# Antibody substitutions against a lipocalin-like protein

The target was a lipocalin-like domain-containing protein from Bacteroidota.

Target sequence: MQTSSESVQAVSNLVVSGSWSITSYVDSGTDETSDYAGYSFSFNSDGSLDAVNGSTMITGTWSVTSDDSSDDDDYDSTDDIDFNIFFAAPPNFEELSDDWDIVSRSSTRIELIDISGGNGGTDTLTFEKN

Starting antibody Fv, numbered sequentially along each chain: VH: EVQLVESGGGLIQPGGSLRLSCVVSGFDLSLYLMSWIRQAPGKGLEWVSVIMTGGQTTYADSVKGRFTISRDSSQNTLYLQMNSLRAEDTAVYYCARYQKGFRAWGQGTLVTVSS VL: DIQMTQSPSPLSASVGDRVTITCQASQDIKYRLNWYQQKPGKAPKLLIHDVSTLQAGVPSRFSGSGSGTDFTFTISSLQPEDIATYYCQQKKSLPFTFGGGTKVEIK

Predicted structure:
Amino acid sequence: MQTSSESVQAVSNLVVSGSWSITSYVDSGTDETSDYAGYSFSFNSDGSLDAVNGSTMITGTWSVTSDDSSDDDDYDSTDDIDFNIFFAAPPNFEELSDDWDIVSRSSTRIELIDISGGNGGTDTLTFEKN
Amino acid sequence: EVQLVESGGGLIQPGGSLRLSCVVSGFDLSLYLMSWIRQAPGKGLEWVSVIMTGGQTTYADSVKGRFTISRDSSQNTLYLQMNSLRAEDTAVYYCARYQKGFRAWGQGTLVTVSS
Amino acid sequence: DIQMTQSPSPLSASVGDRVTITCQASQDIKYRLNWYQQKPGKAPKLLIHDVSTLQAGVPSRFSGSGSGTDFTFTISSLQPEDIATYYCQQKKSLPFTFGGGTKVEIK
């Protein structure tokens, strides 16, 4: 059985290899995938995340962590993995910023979800390896 | 156990400098967005600054150019260098770990800027 | 910057009352809003993230709703231990900003 620590390392090792494209981004039911067309994403081992399209480069950050909901005696965060992405600018990249949950992963594909309150508060984000 | 402990607060005159420290334990601070958040006596919360996992920093306009957030990952310590202090910088300064929100907080350190 | 306007402040209620606090954002923040509780002399505590998701260990009497620019935080049956100041916070964009706070007192 894979532990949360081993899963964090496995996801980290997966994404640092090669480059990735956004193949799906659905923002509360609206498909906004085309906003990221042409961008290639590199998850660097130093925690930087580079999105490159031609001569344009946008740098954000990423990390993979166990979902730790508190500092109390209850130790329940080891069951979930956060895939953290953060861009400060521009606005369409700020929109990708979140502590994403992983729906599924393979050697070439990572599906992410963020479920928020209210109707239509679910975002999905898929990266596929180039 | 996740713990954050701020220190370095005190009484200082306007125009002076202080460096706040936040020693963390129970986690690797380099894997999280880390922030300083302040609260003037009897007032609300004000976000001050963040350092991102890749080392990028952002500041509230009220402190831009005067404050510098940094970290030493080998010492698991977050810093806030505060220069050109003003009376309106008087507050309790909290260090906090971000994870879908500011989920873990220190107890705060008081900075008083007064003649 | 996104301004967060919070009301009422202050608020007095009796034990067992339903308490409602509202928070309004100056622009559309979708569902990117959190609620914090701060008891006197203590650091703030995250209760709810992303409008309605309760942190582990937070009692079910706390809830949140809303989207866009208008958000509501509810305590279904006020308890003595709920005396605190409550803050909303947007996480749509930097700089992160908080509402002005709502101090809840028991009559």

All structures and outcomes here were predicted, and none was tested by experiment.

## Variant 1

The light-chain substitutions D to Q at position 50, L to F at position 94 and F to L at position 96 were together disfavored by the calculation. In the parent (the best design so far), D50 touched target S116 and G117, close to the like-charged D114, while L94 and F96 lay against target F86. The variant could not be placed reliably, so the value of removing that charge remained unknown.

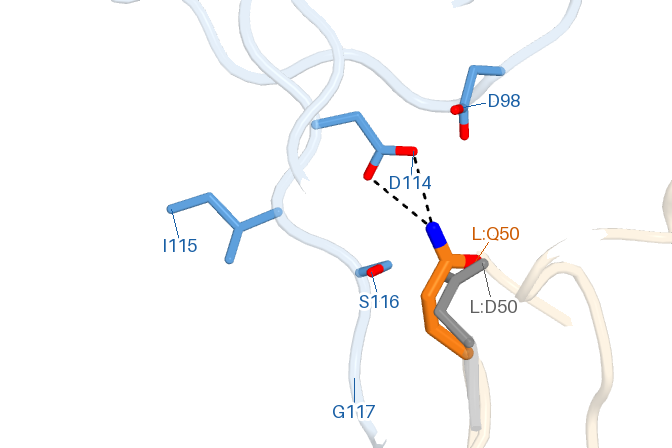
Light-chain D to Q at position 50 near target D114, S116 and G117, with the old side chain gray, the new one orange and target residues blue. Only one of the repeated predictions is pictured each time, with dashes for its possible hydrogen bonds; only those that persist from model to model count as bonds in the text.

## Variant 2

Light-chain L to W at position 94 was neither favored nor disfavored. Leucine had rested against target F86, whereas tryptophan met target A88 and made a backbone hydrogen bond to target E94. The exchange appeared to be even, and the parent was kept.

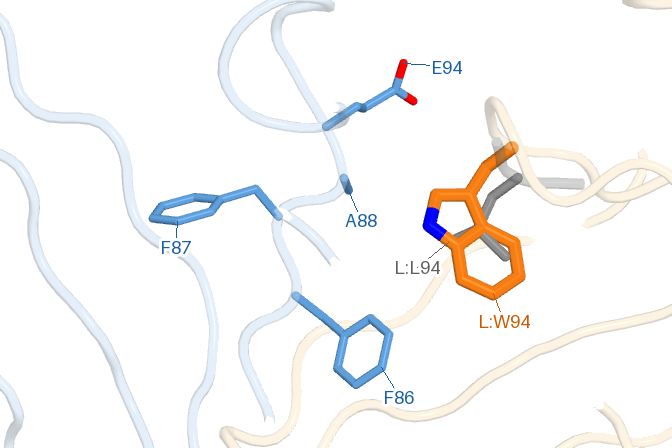
Light-chain L to W at position 94 near target F86, A88 and E94.

## Variant 3

Heavy-chain R to T at position 103, with light-chain K to D at position 30 and F to Y at position 96, was disfavored. No dependable complex emerged. R103 had formed a salt bridge with target D67, K30 had paired with target D27 and E95, and F96 had touched target F86. Placing aspartate among carboxylates was a plausible liability, though it was not tested alone.

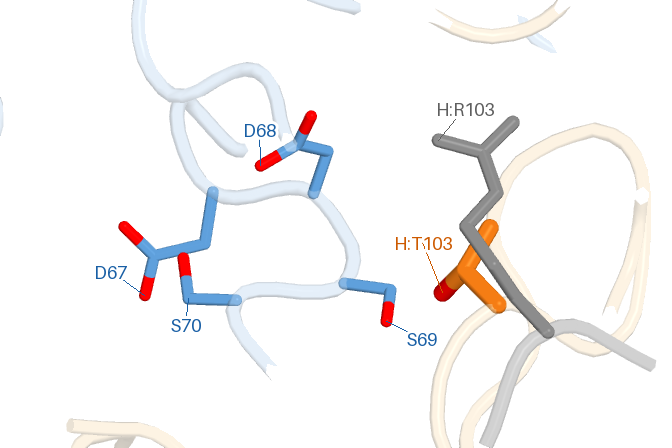
Heavy-chain R to T at position 103 near target D67 and S69.

## Variant 4

The calculation disfavored heavy-chain Y to L at position 32 and R to K at position 97, combined with light-chain R to H at position 32. Heavy-chain Y32 had contacted target T65, R97 had paired with target D68, and light-chain R32 with target D123. Histidine, shorter and mostly neutral, may have replaced arginine poorly, but the pose was too uncertain to tell.

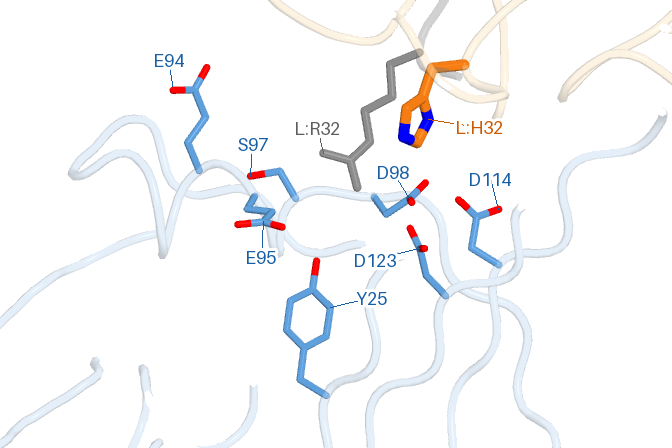
Light-chain R to H at position 32 near target E95 and D123.

## Variant 5

Heavy-chain L to F at position 31 was disfavored. L31 had hydrogen-bonded to target S63 through its backbone, which phenylalanine could also do in principle. The ring may have been too bulky against this strand, although no trustworthy model was available to show it.

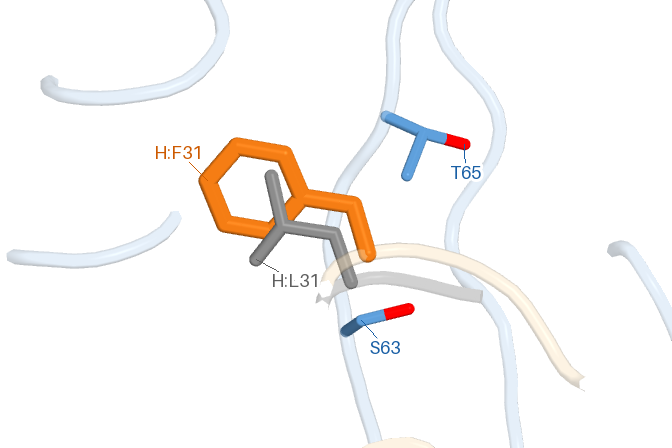
Heavy-chain L to F at position 31 near target S63 and T65.

## Variant 6

The calculation disfavored heavy-chain G to D at position 54. Glycine had only grazed target D46, G47, S48 and T61. The variant had no convincing placement, perhaps because it brought a negative charge close to target D46.

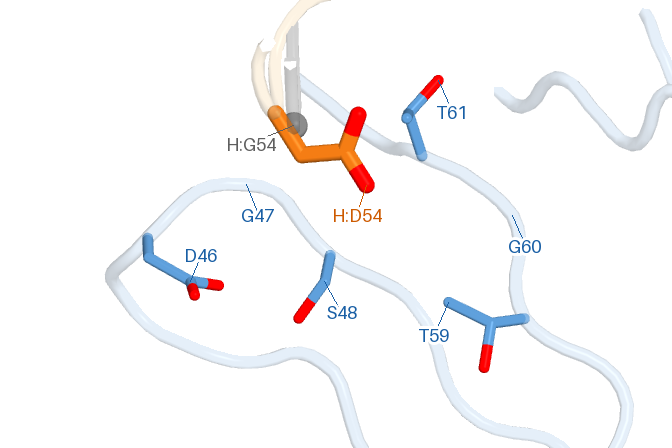
Heavy-chain G to D at position 54 near target D46, G47 and S48.

## Variant 7

Heavy-chain G to A at position 54 was favored and became the parent. Alanine settled against target G47 and S48, suggesting room for a neutral methyl group where aspartate had been unsuitable. Light-chain K92 also gained a salt bridge with target E94, while heavy-chain Q56 lost its hydrogen bond to target G60 and light-chain Y31 left target S116.

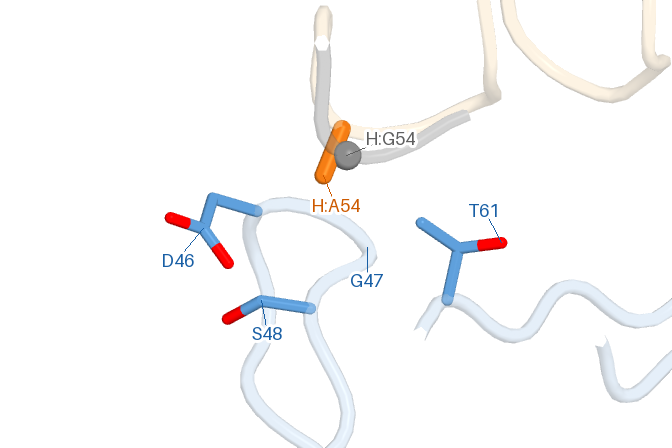
Heavy-chain G to A at position 54 near target G47 and S48.

## Variant 8

The calculation favored heavy-chain T to A at position 58, which was carried forward. Neither residue touched the target consistently. Light-chain Y31 regained target S116, but light-chain F96 left target F86 and heavy-chain Q99 lost a hydrogen bond to target D67. These contacts did not explain the improvement.

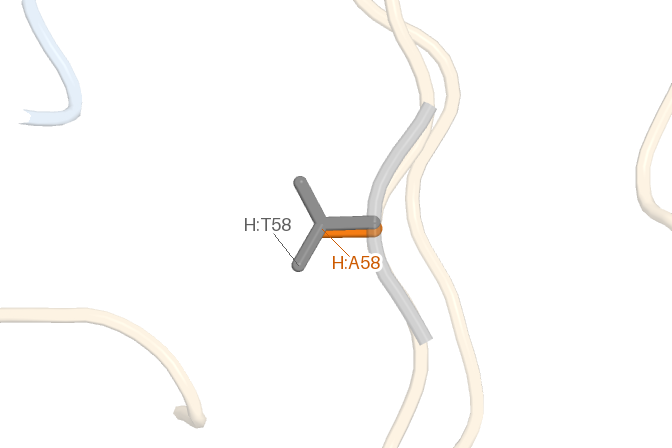
Heavy-chain T to A at position 58, with no target residue close enough to draw.

## Variant 9

Heavy-chain T to P at position 53 and Q to L at position 56, with light-chain R to K at position 32, were favored as a set and all retained. P53 lay against target T61, giving up threonine's hydrogen bond to the target W62 backbone. L56 covered target G60 and T61, which glutamine had only brushed.

K32 exchanged arginine's hydrogen bonds to the backbone of target E95 and S97 for salt bridges with target D98 and D114. Both nonpolar packing and charge pairing may have helped, but their contributions could not be separated.

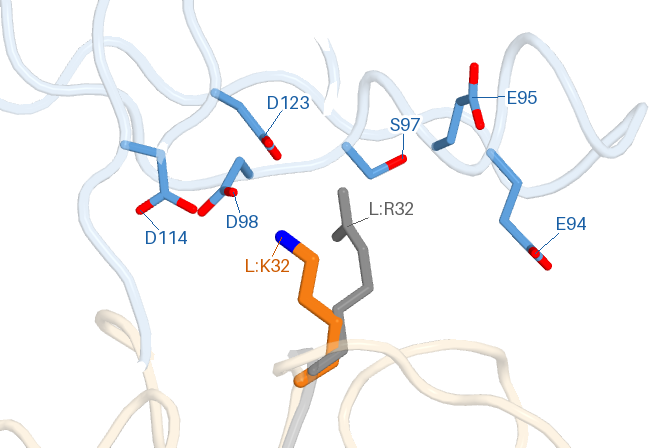
Light-chain R to K at position 32 near target E95, S97, D98 and D114.

## Variant 10

Heavy-chain P to G at position 53 was strongly disfavored. Proline's packing against target T61 dwindled to a faint touch, and neighboring A54 lost target G47. Light-chain K92 and S93 also lost their polar bonds to target E94. Glycine probably removed both useful surface and loop rigidity.

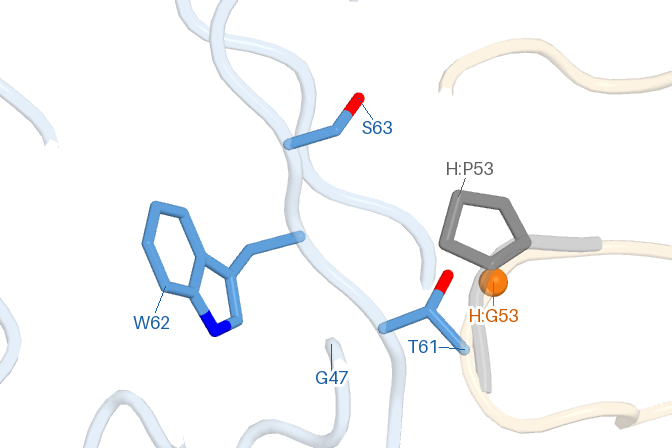
Heavy-chain P to G at position 53 near target G47 and T61.

## Variant 11

The calculation strongly disfavored heavy-chain P to L at position 53. The complex could no longer be modelled with confidence. Nonpolar character alone seemed insufficient beside target T61, where proline's compact ring may have mattered.

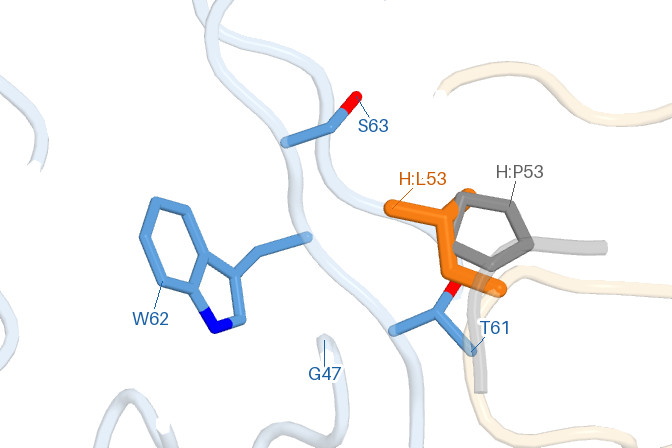
Heavy-chain P to L at position 53 near target T61 and S63.

## Variant 12

Light-chain Y to I at position 31 was disfavored by a wide margin. Tyrosine had spread across target S116, G117, G120 and G121, while isoleucine reached only G120. Light-chain S52 and T53 gained hydrogen bonds to target G117 as D50 lost its own. A flat ring likely suited the exposed backbone of this glycine-rich loop better than a branched side chain.

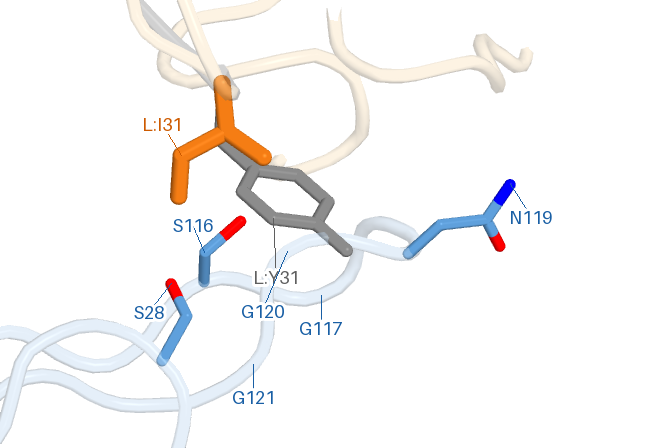
Light-chain Y to I at position 31 near target S116, G117, G120 and G121.

## Variant 13

Heavy-chain M to A at position 52 was favored, giving a new parent. Alanine kept methionine's contacts with target T61 and F86, and heavy-chain L56 now reached F86 too, perhaps using the freed space. Light-chain K30 added a salt bridge with target E32, although those from heavy-chain R103 to target D67 and light-chain K92 to target E94 disappeared.

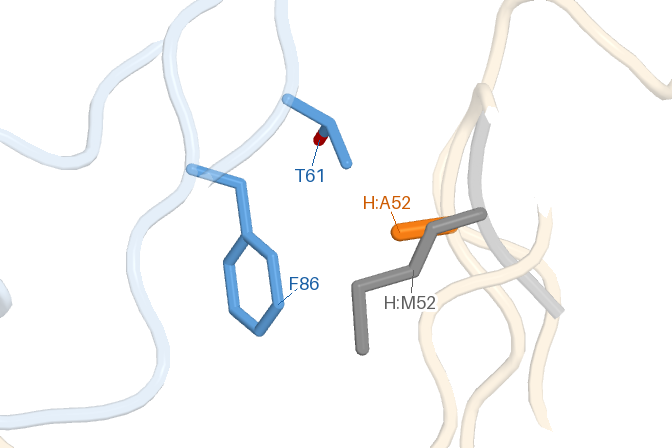
Heavy-chain M to A at position 52 near target T61 and F86.

## Variant 14

Heavy-chain P to I at position 53 was heavily disfavored. Isoleucine touched target G47 and S63 as well as T61, but heavy-chain L31 lost its packing against target S63 and light-chain A56 left target S70. The added bulk may have displaced the antibody, so wider local contact did not mean a better design.

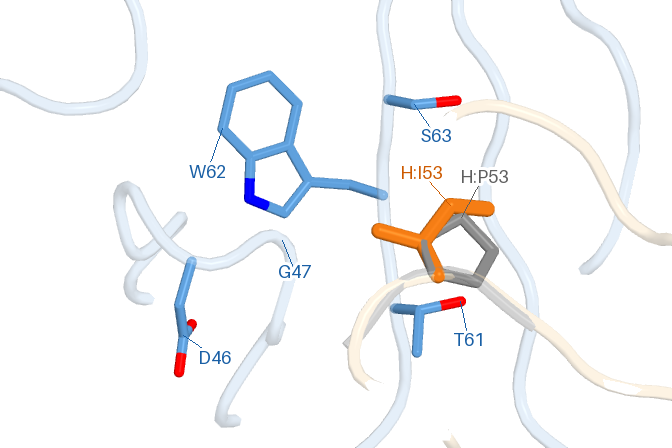
Heavy-chain P to I at position 53 near target G47, T61 and S63.

## Variant 15

The calculation disfavored heavy-chain R to D at position 103. Arginine had only skimmed target S70 and D71, and aspartate made no lasting contact. Heavy-chain R97 lost its salt bridge with target D68, although heavy-chain Q99 gained contacts. Repulsion from this acidic target loop was a likely cause.

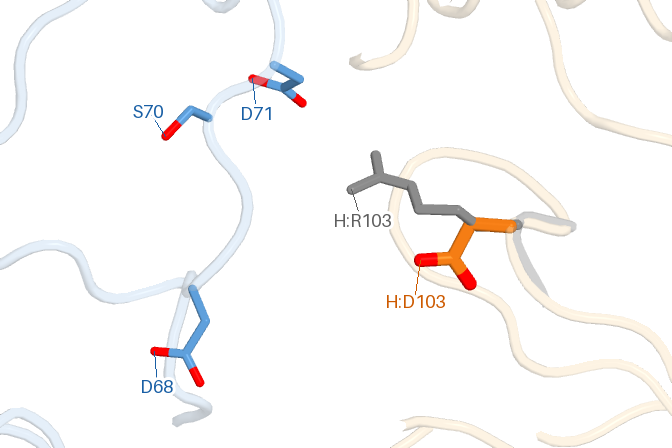
Heavy-chain R to D at position 103 near target D68, S70 and D71.

## Variant 16

Heavy-chain L to Y at position 33 and R to H at position 103, with light-chain S to I at position 52, were strongly disfavored. L33 had rested against target F86, R103 had bordered the acidic loop, and S52 had hydrogen-bonded to the target G118 backbone. Crowding, reduced charge or the missing hydroxyl could each have contributed, but no reliable pose was found.

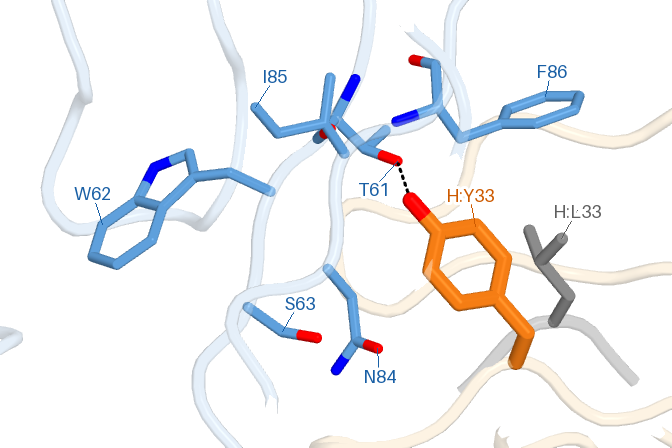
Heavy-chain L to Y at position 33 near target N84 and F86.

## Variant 17

Light-chain K to L at position 30 was sharply disfavored by the calculation. Lysine had formed salt bridges with target D27, E32 and E95, whereas leucine made only glancing contact with target D27 and S28. This acidic cluster appeared to need a positive partner.

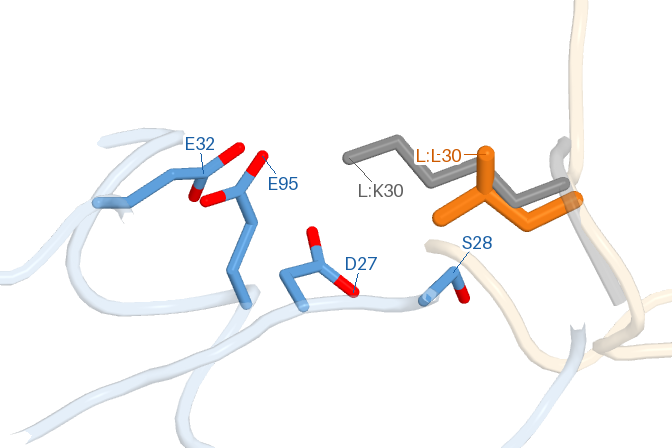
Light-chain K to L at position 30 near target D27, E32 and E95.

## What the target wants

Variant 13 was the best design, strongly favored over the start and with a confidently predicted interface. It carried heavy-chain A52, P53, A54, L56 and A58, and light-chain K32.

Final sequences: VH: EVQLVESGGGLIQPGGSLRLSCVVSGFDLSLYLMSWIRQAPGKGLEWVSVIAPAGLTAYADSVKGRFTISRDSSQNTLYLQMNSLRAEDTAVYYCARYQKGFRAWGQGTLVTVSS VL: DIQMTQSPSPLSASVGDRVTITCQASQDIKYKLNWYQQKPGKAPKLLIHDVSTLQAGVPSRFSGSGSGTDFTFTISSLQPEDIATYYCQQKKSLPFTFGGGTKVEIK

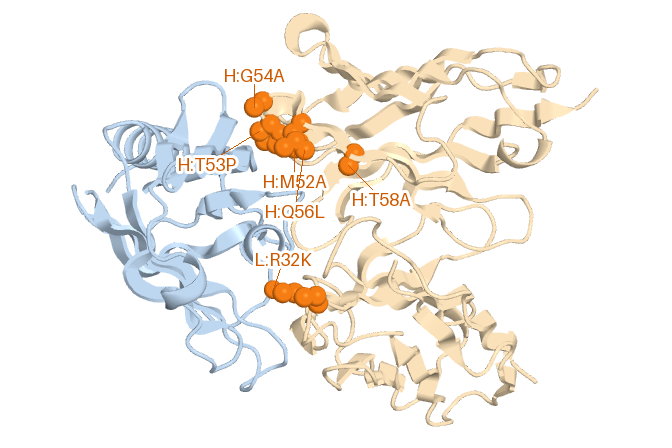
The final complex, with the target pale blue, the antibody pale orange and side chains that differ from the start as orange spheres.

The predictions favored positive side chains facing the target's acidic patches. Light-chain K30 met target D27, E32 and E95, and light-chain K32 met target D98, D114 and D123. Heavy-chain R97 paired with target D68, and heavy-chain K100 with target D73, D101 and D114. Of these lysines and arginines, only K30 was tested alone.

Along the target strands, the predictions favored a close nonpolar fit: heavy-chain A52, P53 and L56 around target T61, and A54 against target G47 and S48. Heavy-chain L33, A52 and L56 and light-chain L94 surrounded target F86. The glycine-rich target loop was better served by tyrosine than isoleucine at light-chain position 31.

The changes to avoid, by these predictions, were aspartate at heavy-chain positions 54 and 103, phenylalanine at heavy-chain position 31, loss of the charge on light-chain K30, and replacement of heavy-chain P53 with flexible glycine or bulkier leucine or isoleucine.